# Editing a minibinder against Sle1_080

The target was the Sle1_080 protein from Streptomyces, possibly a single domain of it.

Target sequence: MAGAPAEARREELCAWLTANNIRPKDVPLDADLYLAPHPDGTVHIHYEAFHLTADGHRHLDERGEKAAIERRSTPLLVDPPDWWEPYRKPTRQQLLDVIGKIRALHKPQPDGSGFPDSNHCGTCSQDGGDGYQYLVPWPCPTIRIIENEVNP

Starting binder sequence: MVEIVVELPPGDRDAEELRRKLRHLARVRVSDDGLDIEVDEEDVEIVREIIRRRLGEDARVRRVERRRR

Here is the predicted structure of the unmutated complex.
Amino acid sequence: MAGAPAEARREELCAWLTANNIRPKDVPLDADLYLAPHPDGTVHIHYEAFHLTADGHRHLDERGEKAAIERRSTPLLVDPPDWWEPYRKPTRQQLLDVIGKIRALHKPQPDGSGFPDSNHCGTCSQDGGDGYQYLVPWPCPTIRIIENEVNP
Amino acid sequence: MVEIVVELPPGDRDAEELRRKLRHLARVRVSDDGLDIEVDEEDVEIVREIIRRRLGEDARVRRVERRRR
């Protein structure tokens, strides 16, 4: 990126922030800013903002060493400019680490039939509490997705 | 916008630390003579306090009078 065109792109981002009810002046220089899904199924803008006094003024943090900054989020109302990369992209290694942790949560366990190859997922299976068990056969749907869709 | 100049020896460790602490408030350039800080007038006092806390009251800090354009 050449430095001179960055000014025009900053103005475009500021207009986008304004369209999403975020005052650009509340967003610090070099602030963290990205989109992420919210538990309610919508997309939210996550950003750092100056913490303001009751009078609306910026102030120092508790130690007096730097500006007081807080994290905020708000629903995405207007899409960002096409050139801006809005989502944090994990590295390949980060994705593999997450998949590995998910895989490790699911383990084959004998299902009580006595047959050596008859297993259920200990994590997905449920005890019904009335003499019935709701066993999920191994490999469970989670493991089947990982093994069939991800080629490590 | 206001320009503040902080005089520091070349390679002074406080120069980079101040750059880090001020990065959200101001544009900071580290030079051989110290720091050139460009900040909104509204934030000048906050910036001065951060500088004072790091460098003490004897710091050589001066405000450059308004830019002429």
């Amino acid at each position: 990126m050449a430095g001179a065109p960055a000014e025009a792109r900053r103005e475009e981002l500021c207009a986008w922030l304004t369209a999403n009810n975020i005052r650009p002046k509340d967003v610090p220089l070099d602030a963290d800013l990205y989109l992420a899904p919210h538990p309610d199924g919508t997309v939210h803008i996550h950003y750092e903002a100056f913490h303001l006094t009751a009078d609306g003024h910026r102030h120092l943090d508790e130690r007096g060493e730097k500006a007081a900054i807080e994290r905020r989020s708000t629903p995405l109302l207007v899409d960002p400019p096409d050139w801006w990369e809005p989502y944090r992209k994990p590295t390949r290694q980060q994705l593999l680490d997450v998949i590995g942790k998910i895989r490790a949560l699911h383990k084959p366990q004998p299902d009580g039939s006595g047959f050596p190859d008859s297993n259920h997922c200990g994590t997905c299976s449920q005890d019904g509490g009335d003499g019935y068990q709701y066993l999920v056969p191994w490999p469970c749907p989670t493991i089947r997705i990982i093994e069939n869709e991800v080629n490590p | 916008m206001v320009e503040i100049v902080v005089e520091l020896p070349p390679g002074d460790r406080d120069a980079e630390e101040l750059r880090r602490k001020l990065r959200h408030l101001a544009r900071v350039r580290v030079s051989d003579d110290g720091l050139d800080i460009e900040v909104d007038e509204e934030d000048v006092e906050i910036v001065r306090e951060i500088i004072r806390r790091r460098l003490g009251e004897d710091a050589r800090v001066r405000r450059v009078e308004r830019r002429r354009r």

Nothing here was measured: every structure and every effect on binding is a computed prediction.

## Round 1: D43N

The predicted effect of D43N was that binding became neither stronger nor weaker. Asp43, in the binder's second helix, had rested against target Arg58 and formed a salt bridge with it. Asparagine, similar in shape but uncharged, hydrogen-bonded to the same arginine, suggesting that a negative charge was dispensable here.

Nearby, binder Glu42 met target Arg58 and binder Ile46 reached target His59. Binder Arg53 settled against target Leu60 but lost its hydrogen bond to the backbone of target Arg63. The starting design remained the incumbent.

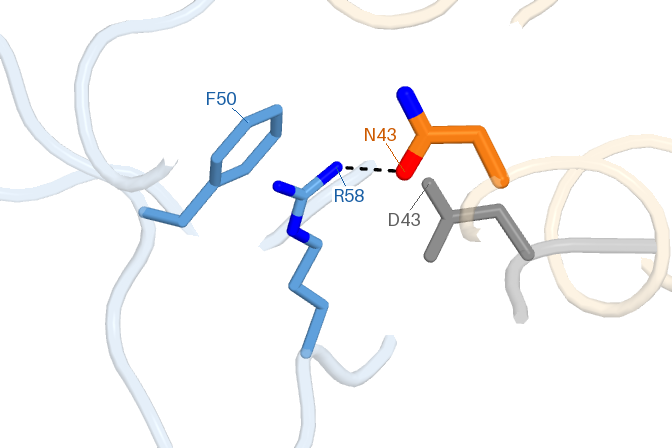
D43N beside target Phe50 and Arg58, with the old side chain in gray, the new one in orange and target residues in blue. These views use one predicted model apiece and draw its polar contacts as dashes; the text counts only contacts that most of the models share.

## Round 2: I46V

With I46V, the predicted interaction was undermined. Ile46, also in the binder's second helix, had lain against target Arg58 and Leu60. Valine is one carbon shorter and may have been unable to fill that space. The variant could not be placed reliably on the target, so this explanation rests on the old contacts. The edit was dropped.

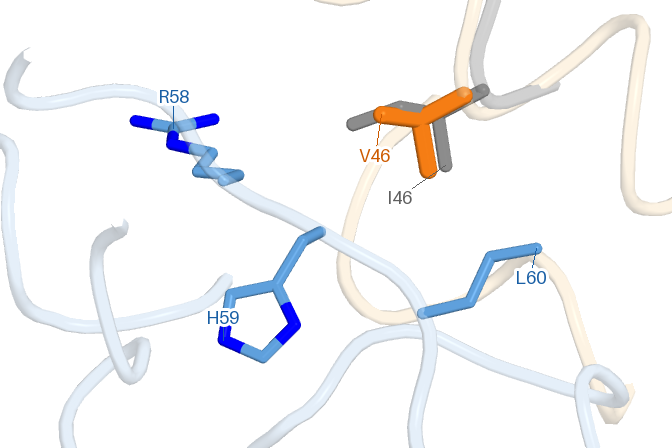
I46V with target Arg58, His59 and Leu60.

## Round 3: K21R

Next came K21R, which was predicted to help binding. Lys21, in the binder's first helix, had leaned on target Glu65 and formed a salt bridge with it, and arginine did both as well. Its flat guanidinium group can pair particularly well with a carboxylate, but the contacts themselves did not explain the gain. Binder Arg53 even lost its hydrogen bond to the backbone of target Arg63. The K21R variant became the incumbent.

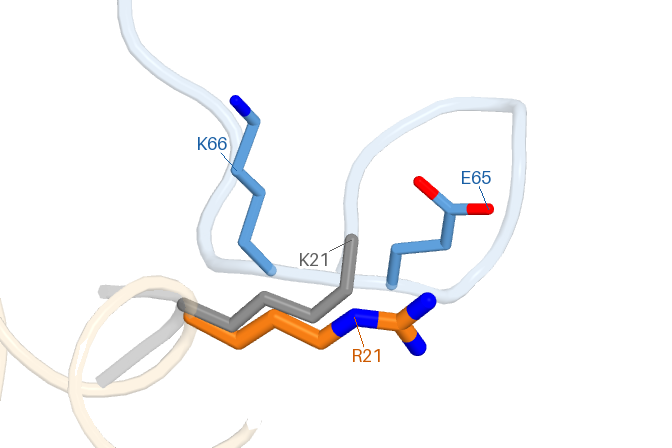
K21R with target Glu65 and Lys66.

## Round 4: L25Y + R27H + R53E

In the prediction, L25Y + R27H + R53E seemed to hurt binding badly, and no dependable complex emerged. Binder Leu25, in the first helix, had nestled against target Phe50 and Ala67, a hydrophobic spot where tyrosine may have been too bulky.

R27H, in the binder's second strand, removed a positive charge close to target Arg10, which should in principle ease repulsion. R53E reversed the charge of a second-helix residue touching target Gly64, near the acidic target Glu65. The effects could not be separated, and none of the edits was kept.

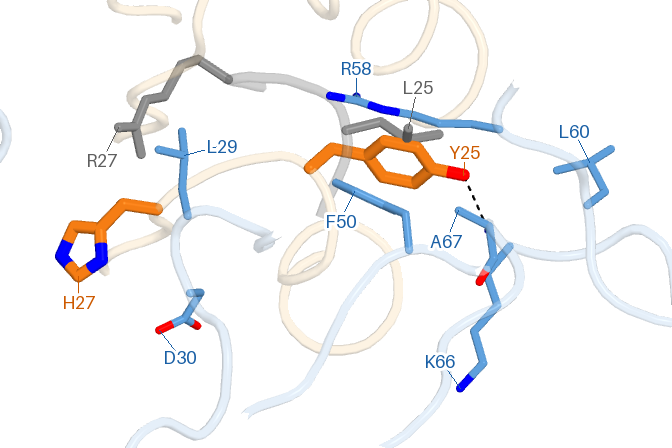
L25Y and R27H with target residues including Leu29, Asp30, Phe50 and Ala67.

## Round 5: R23Y + I46V

The predicted outcome of R23Y + I46V for engagement of the target was a large loss. Arg23, in the binder's first helix, had only grazed target Leu29 and Asp30, though its charge complemented the aspartate. Tyrosine removed that charge, while valine again shortened the side chain facing target Arg58 and Leu60.

The binding mode was uncertain. Since I46V had been harmful alone, the tyrosine evidently offered no rescue and may have added to the damage. The incumbent stayed.

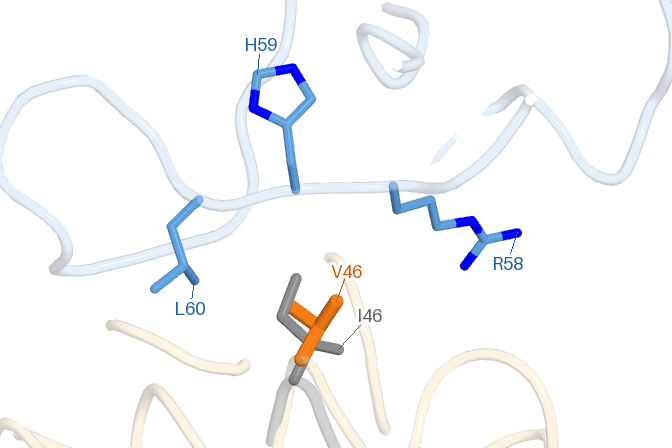
I46V with target Arg58, His59 and Leu60.

## Round 6: A26M + I46V

The likely effect of A26M + I46V was that predicted binding became much weaker. Ala26, in a binder loop, had just brushed target Leu29. Methionine offered more hydrophobic surface but also needed more room. With no trustworthy placement, it was unclear whether it crowded the target; it did not make up for the shorter valine beside target Leu60. Both edits were discarded.

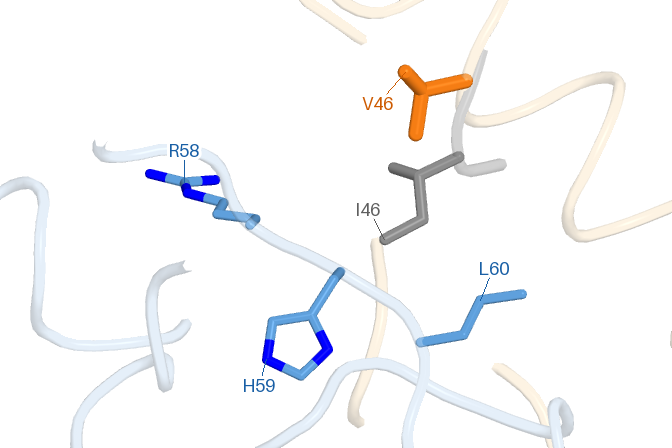
I46V laid onto the earlier design's pose, with target Arg58, His59 and Leu60.

## Round 7: R53F

Due to R53F, the modelled interaction was weakened. Binder Arg53 had lain against target Gly64 and, in the starting design, had hydrogen-bonded to the backbone of target Arg63. An exposed loop backbone plausibly suits a flexible hydrogen-bond donor better than a rigid, nonpolar ring. That would also fit round 4, since glutamate cannot donate such a bond either. The phenylalanine variant had no well-defined pose and was set aside.

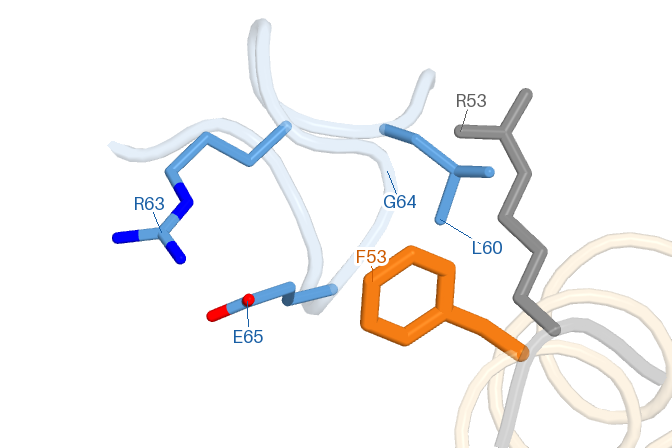
R53F with target Leu60, Arg63, Gly64 and Glu65.

## Round 8: R23L + I46S

Then came R23L + I46S, which was predicted to hurt binding severely. Leucine removed the binder's positive charge near target Asp30. Serine replaced the hydrocarbon that had covered target Arg58 and Leu60 with a small polar group. If valine was too short at binder position 46, serine should have fitted worse still, although the pairing and the unresolved complex left that unconfirmed. The incumbent was unchanged.

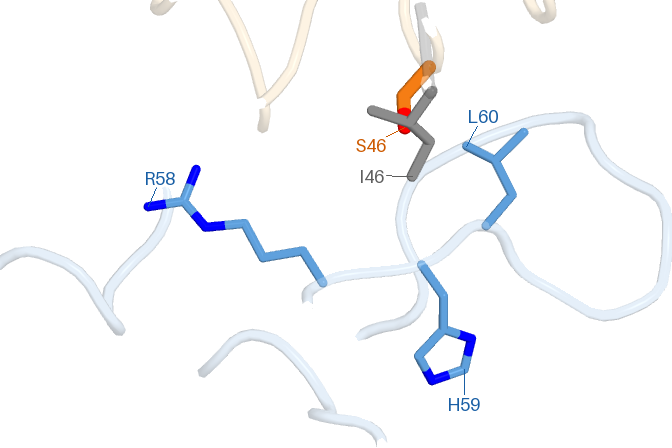
I46S with target Arg58, His59 and Leu60.

## Round 9: R21K + H24D

As modelled, R21K + H24D seemed to hurt binding greatly, leaving no credible docking. R21K undid the favorable edit opposite target Glu65, but lysine had supported a defined complex in the starting design, which cast more suspicion on H24D.

His24, in the binder's first helix, had fitted against target Pro28 and Ile69. It had also hydrogen-bonded to the backbone of target Leu29, through both its own backbone and its side chain. Aspartate lacks the ring and would bring a negative charge near target Asp30. Neither edit was retained.

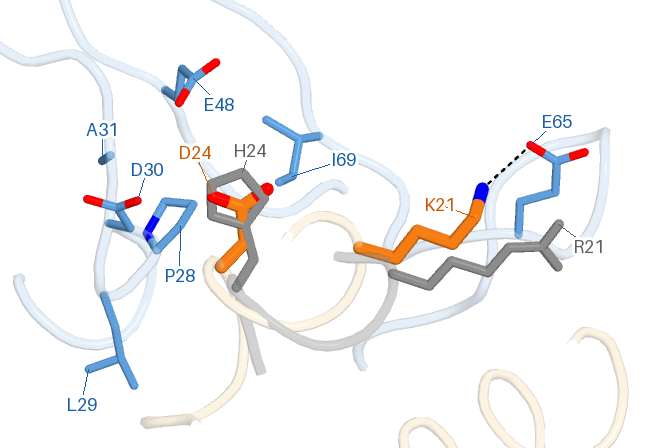
H24D and R21K with target residues including Pro28, Leu29, Asp30, Glu65 and Ile69.

## Round 10: R27L + E42N + I46R

For R27L + E42N + I46R, the computed outcome was a large loss of engagement. R27L removed the binder's like charge near target Arg10, but E42N gave up a salt bridge from the second helix to target Arg58. I46R then put a positive charge where isoleucine had touched that same arginine and target Leu60.

Losing an acid and adding a base beside an arginine could well have been repulsive, though no reliable structure was obtained to show it. The set was rejected.

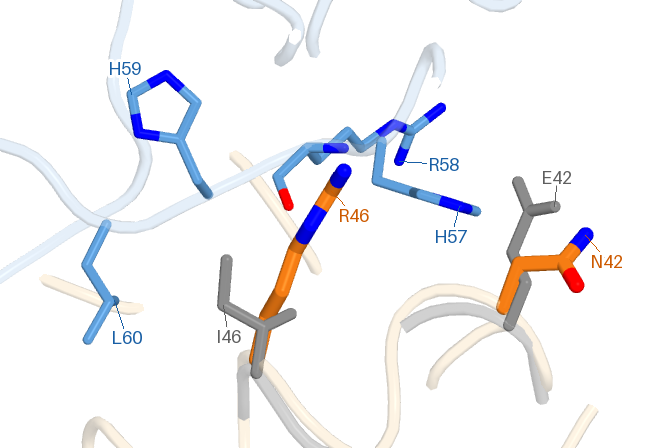
I46R and E42N laid onto the earlier design's pose, with target His57, Arg58, His59 and Leu60.

## Round 11: I46L + E49A

The predicted effect of I46L + E49A was much stronger binding. Binder Leu46 kept the contacts with target Arg58 and Leu60 and extended them to His59. Leucine branches farther from the backbone than isoleucine, which may have let it follow this loop more closely. Binder Glu49, a helical turn away, had rested on target Leu60, whereas alanine only skimmed it. Both new residues favor helices, and either could have driven the gain.

Elsewhere, binder Arg23 hydrogen-bonded to the backbone of target Asp30, and binder Arg53 recovered its bond to the backbone of target Arg63. The salt bridge between binder Glu42 and target Arg58 was lost. Both edits entered the incumbent.

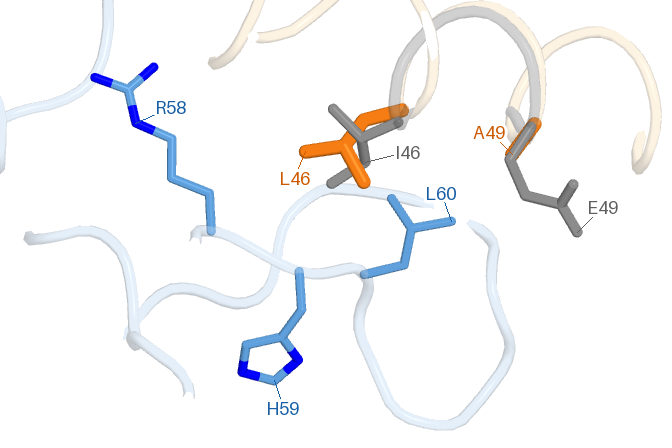
I46L and E49A with target Arg58, His59 and Leu60.

## Round 12: L46I + I50D

With L46I + I50D, the predicted interaction was severely undermined, and the binder's position became uncertain. L46I restored a residue that had been workable before. I50D was the more drastic change: Ile50, in the binder's second helix, had sat against target Leu60, Glu65 and Lys66. Aspartate would put a charge against the leucine and close to the glutamate, making it the likelier culprit, though it was not tested alone. The incumbent held.

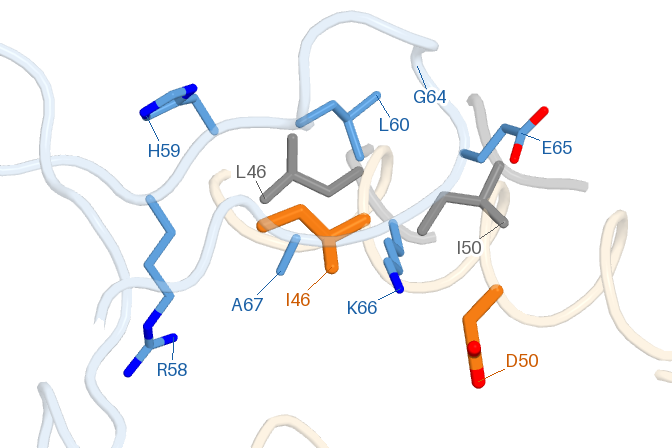
L46I and I50D with target residues including Arg58, His59, Leu60, Glu65 and Lys66.

## Round 13: D40E + D43N + R48Y

D40E + D43N + R48Y came next and was predicted to help binding. In a binder loop, Asp40 had made no lasting target contact, while the longer glutamate just reached target Arg58. Binder Asn43 again traded a salt bridge for a hydrogen bond to that arginine. Position 48, in the binder's second helix, had no persistent target contact as either arginine or tyrosine.

Binder Glu42 now lay against target Arg58 and regained its salt bridge, and binder His24 picked up contact with target Asp30. The gain may have reflected a better arrangement around the arginine, but no single edit could be credited, and D43N alone had been neutral earlier. All three were carried forward.

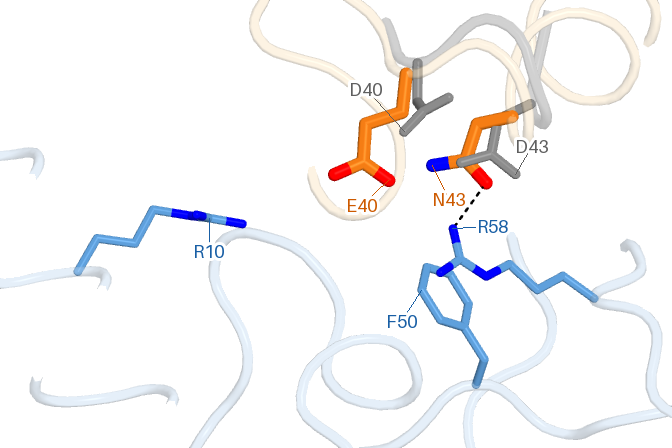
D43N and D40E with target Arg10, Phe50 and Arg58.

## Round 14: H24A + N43Q

In the prediction, H24A + N43Q seemed to hurt binding a great deal. Binder Ala24 kept the backbone-to-backbone hydrogen bond with target Leu29, but the other bond to that residue disappeared, as did the contacts with target Pro28, Asp30 and Ile69.

Binder Gln43 touched target Arg58 without the hydrogen bond that asparagine had made, and binder Glu42 lost its hold on the arginine, including the salt bridge. A new contact between binder Arg23 and target Asp30 did not compensate. Both helices had lost interactions, so the blame could not be assigned to one edit. Neither was kept.

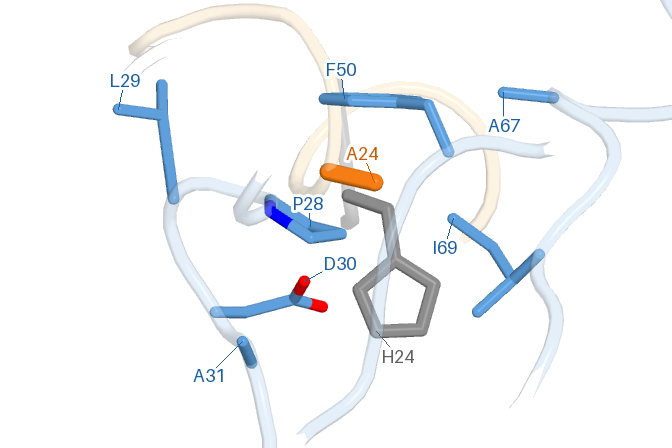
H24A with target residues including Pro28, Leu29, Asp30 and Ile69.

## Round 15: H24W + E42Q + I50T

The computed outcome of H24W + E42Q + I50T was a large loss, with no convincing complex. Tryptophan may have been too big for the binder histidine's place between target Pro28 and Ile69. E42Q removed the charge paired with target Arg58, and I50T left a smaller, more polar side chain facing target Leu60, Glu65 and Lys66. Any of these could have contributed, and the incumbent remained.

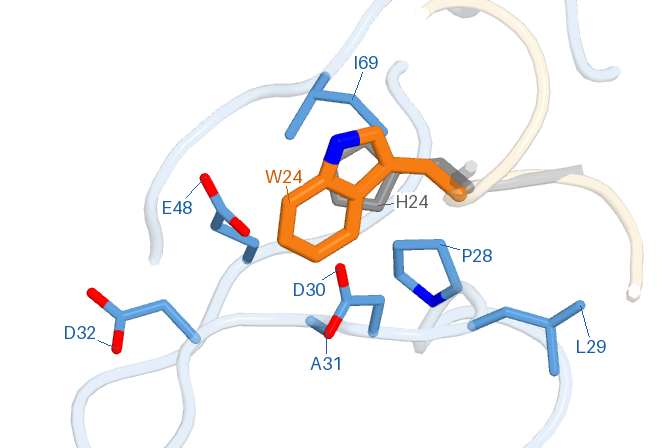
H24W laid onto the earlier design's pose, with target residues including Pro28, Leu29, Asp30 and Ile69.

## Round 16: A26L + L46E + I50T

The modelled effect of A26L + L46E + I50T was far weaker binding. A26L enlarged the binder loop residue beside target Leu29. L46E and I50T together made polar the helical face that had covered target Leu60. Any attraction between the new glutamate and target Arg58 was apparently insufficient, although the pose was too uncertain to interpret. These edits were dropped.

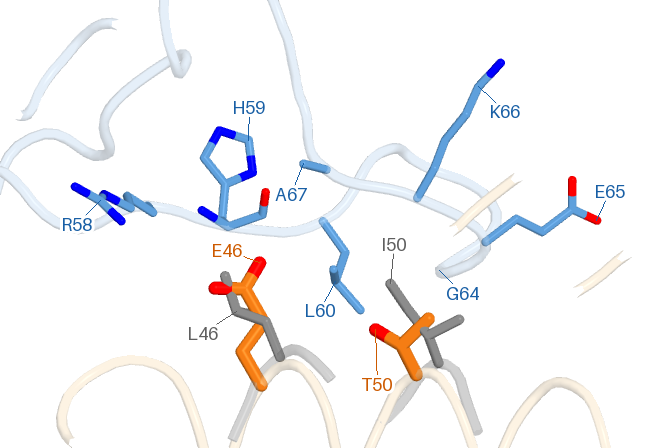
I50T and L46E laid onto the earlier design's pose, with target residues including Arg58, His59, Leu60, Glu65 and Lys66.

## The resulting design

The best design was the incumbent from round 13, carrying K21R + D40E + D43N + I46L + R48Y + E49A. It was predicted to bind far better than the start, with a confidently modelled interface.

Final binder sequence: MVEIVVELPPGDRDAEELRRRLRHLARVRVSDDGLDIEVEEENVELVYAIIRRRLGEDARVRRVERRRR

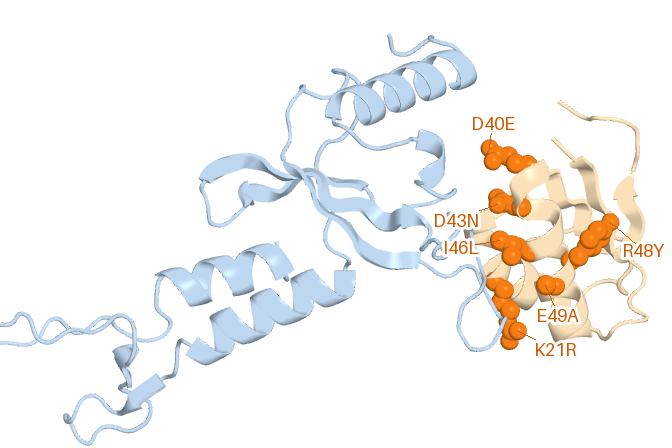
The final complex, with the target in pale blue, the binder in pale orange and side chains that differ from the start as orange spheres.

## What this target wants from a binder

The predictions favored hydrophobic side chains against the target loop around Leu60: leucine at binder position 46, introduced together with Ala49, and isoleucine at 50. Beside them, target Arg58 was best served by a salt bridge from binder Glu42 and a hydrogen bond from binder Asn43, although aspartate also worked at 43. Binder Arg53 supplied a donor for the backbone of target Arg63.

On the binder's first helix, the predictions favored Arg21 against target Glu65, and retained Arg23, which finally formed a salt bridge with target Asp30, and Leu25 against target Phe50 and Ala67. Binder His24 combined a compact ring against target Pro28 and Ile69 with hydrogen bonding to the backbone of target Leu29.

The clearest things to avoid were valine at binder position 46 and phenylalanine at 53, each unfavorable alone. The predictions also disfavored designs with polar or charged residues at binder position 46 or 50, a replacement for His24, or no acid at 42, though that evidence came only from combined edits.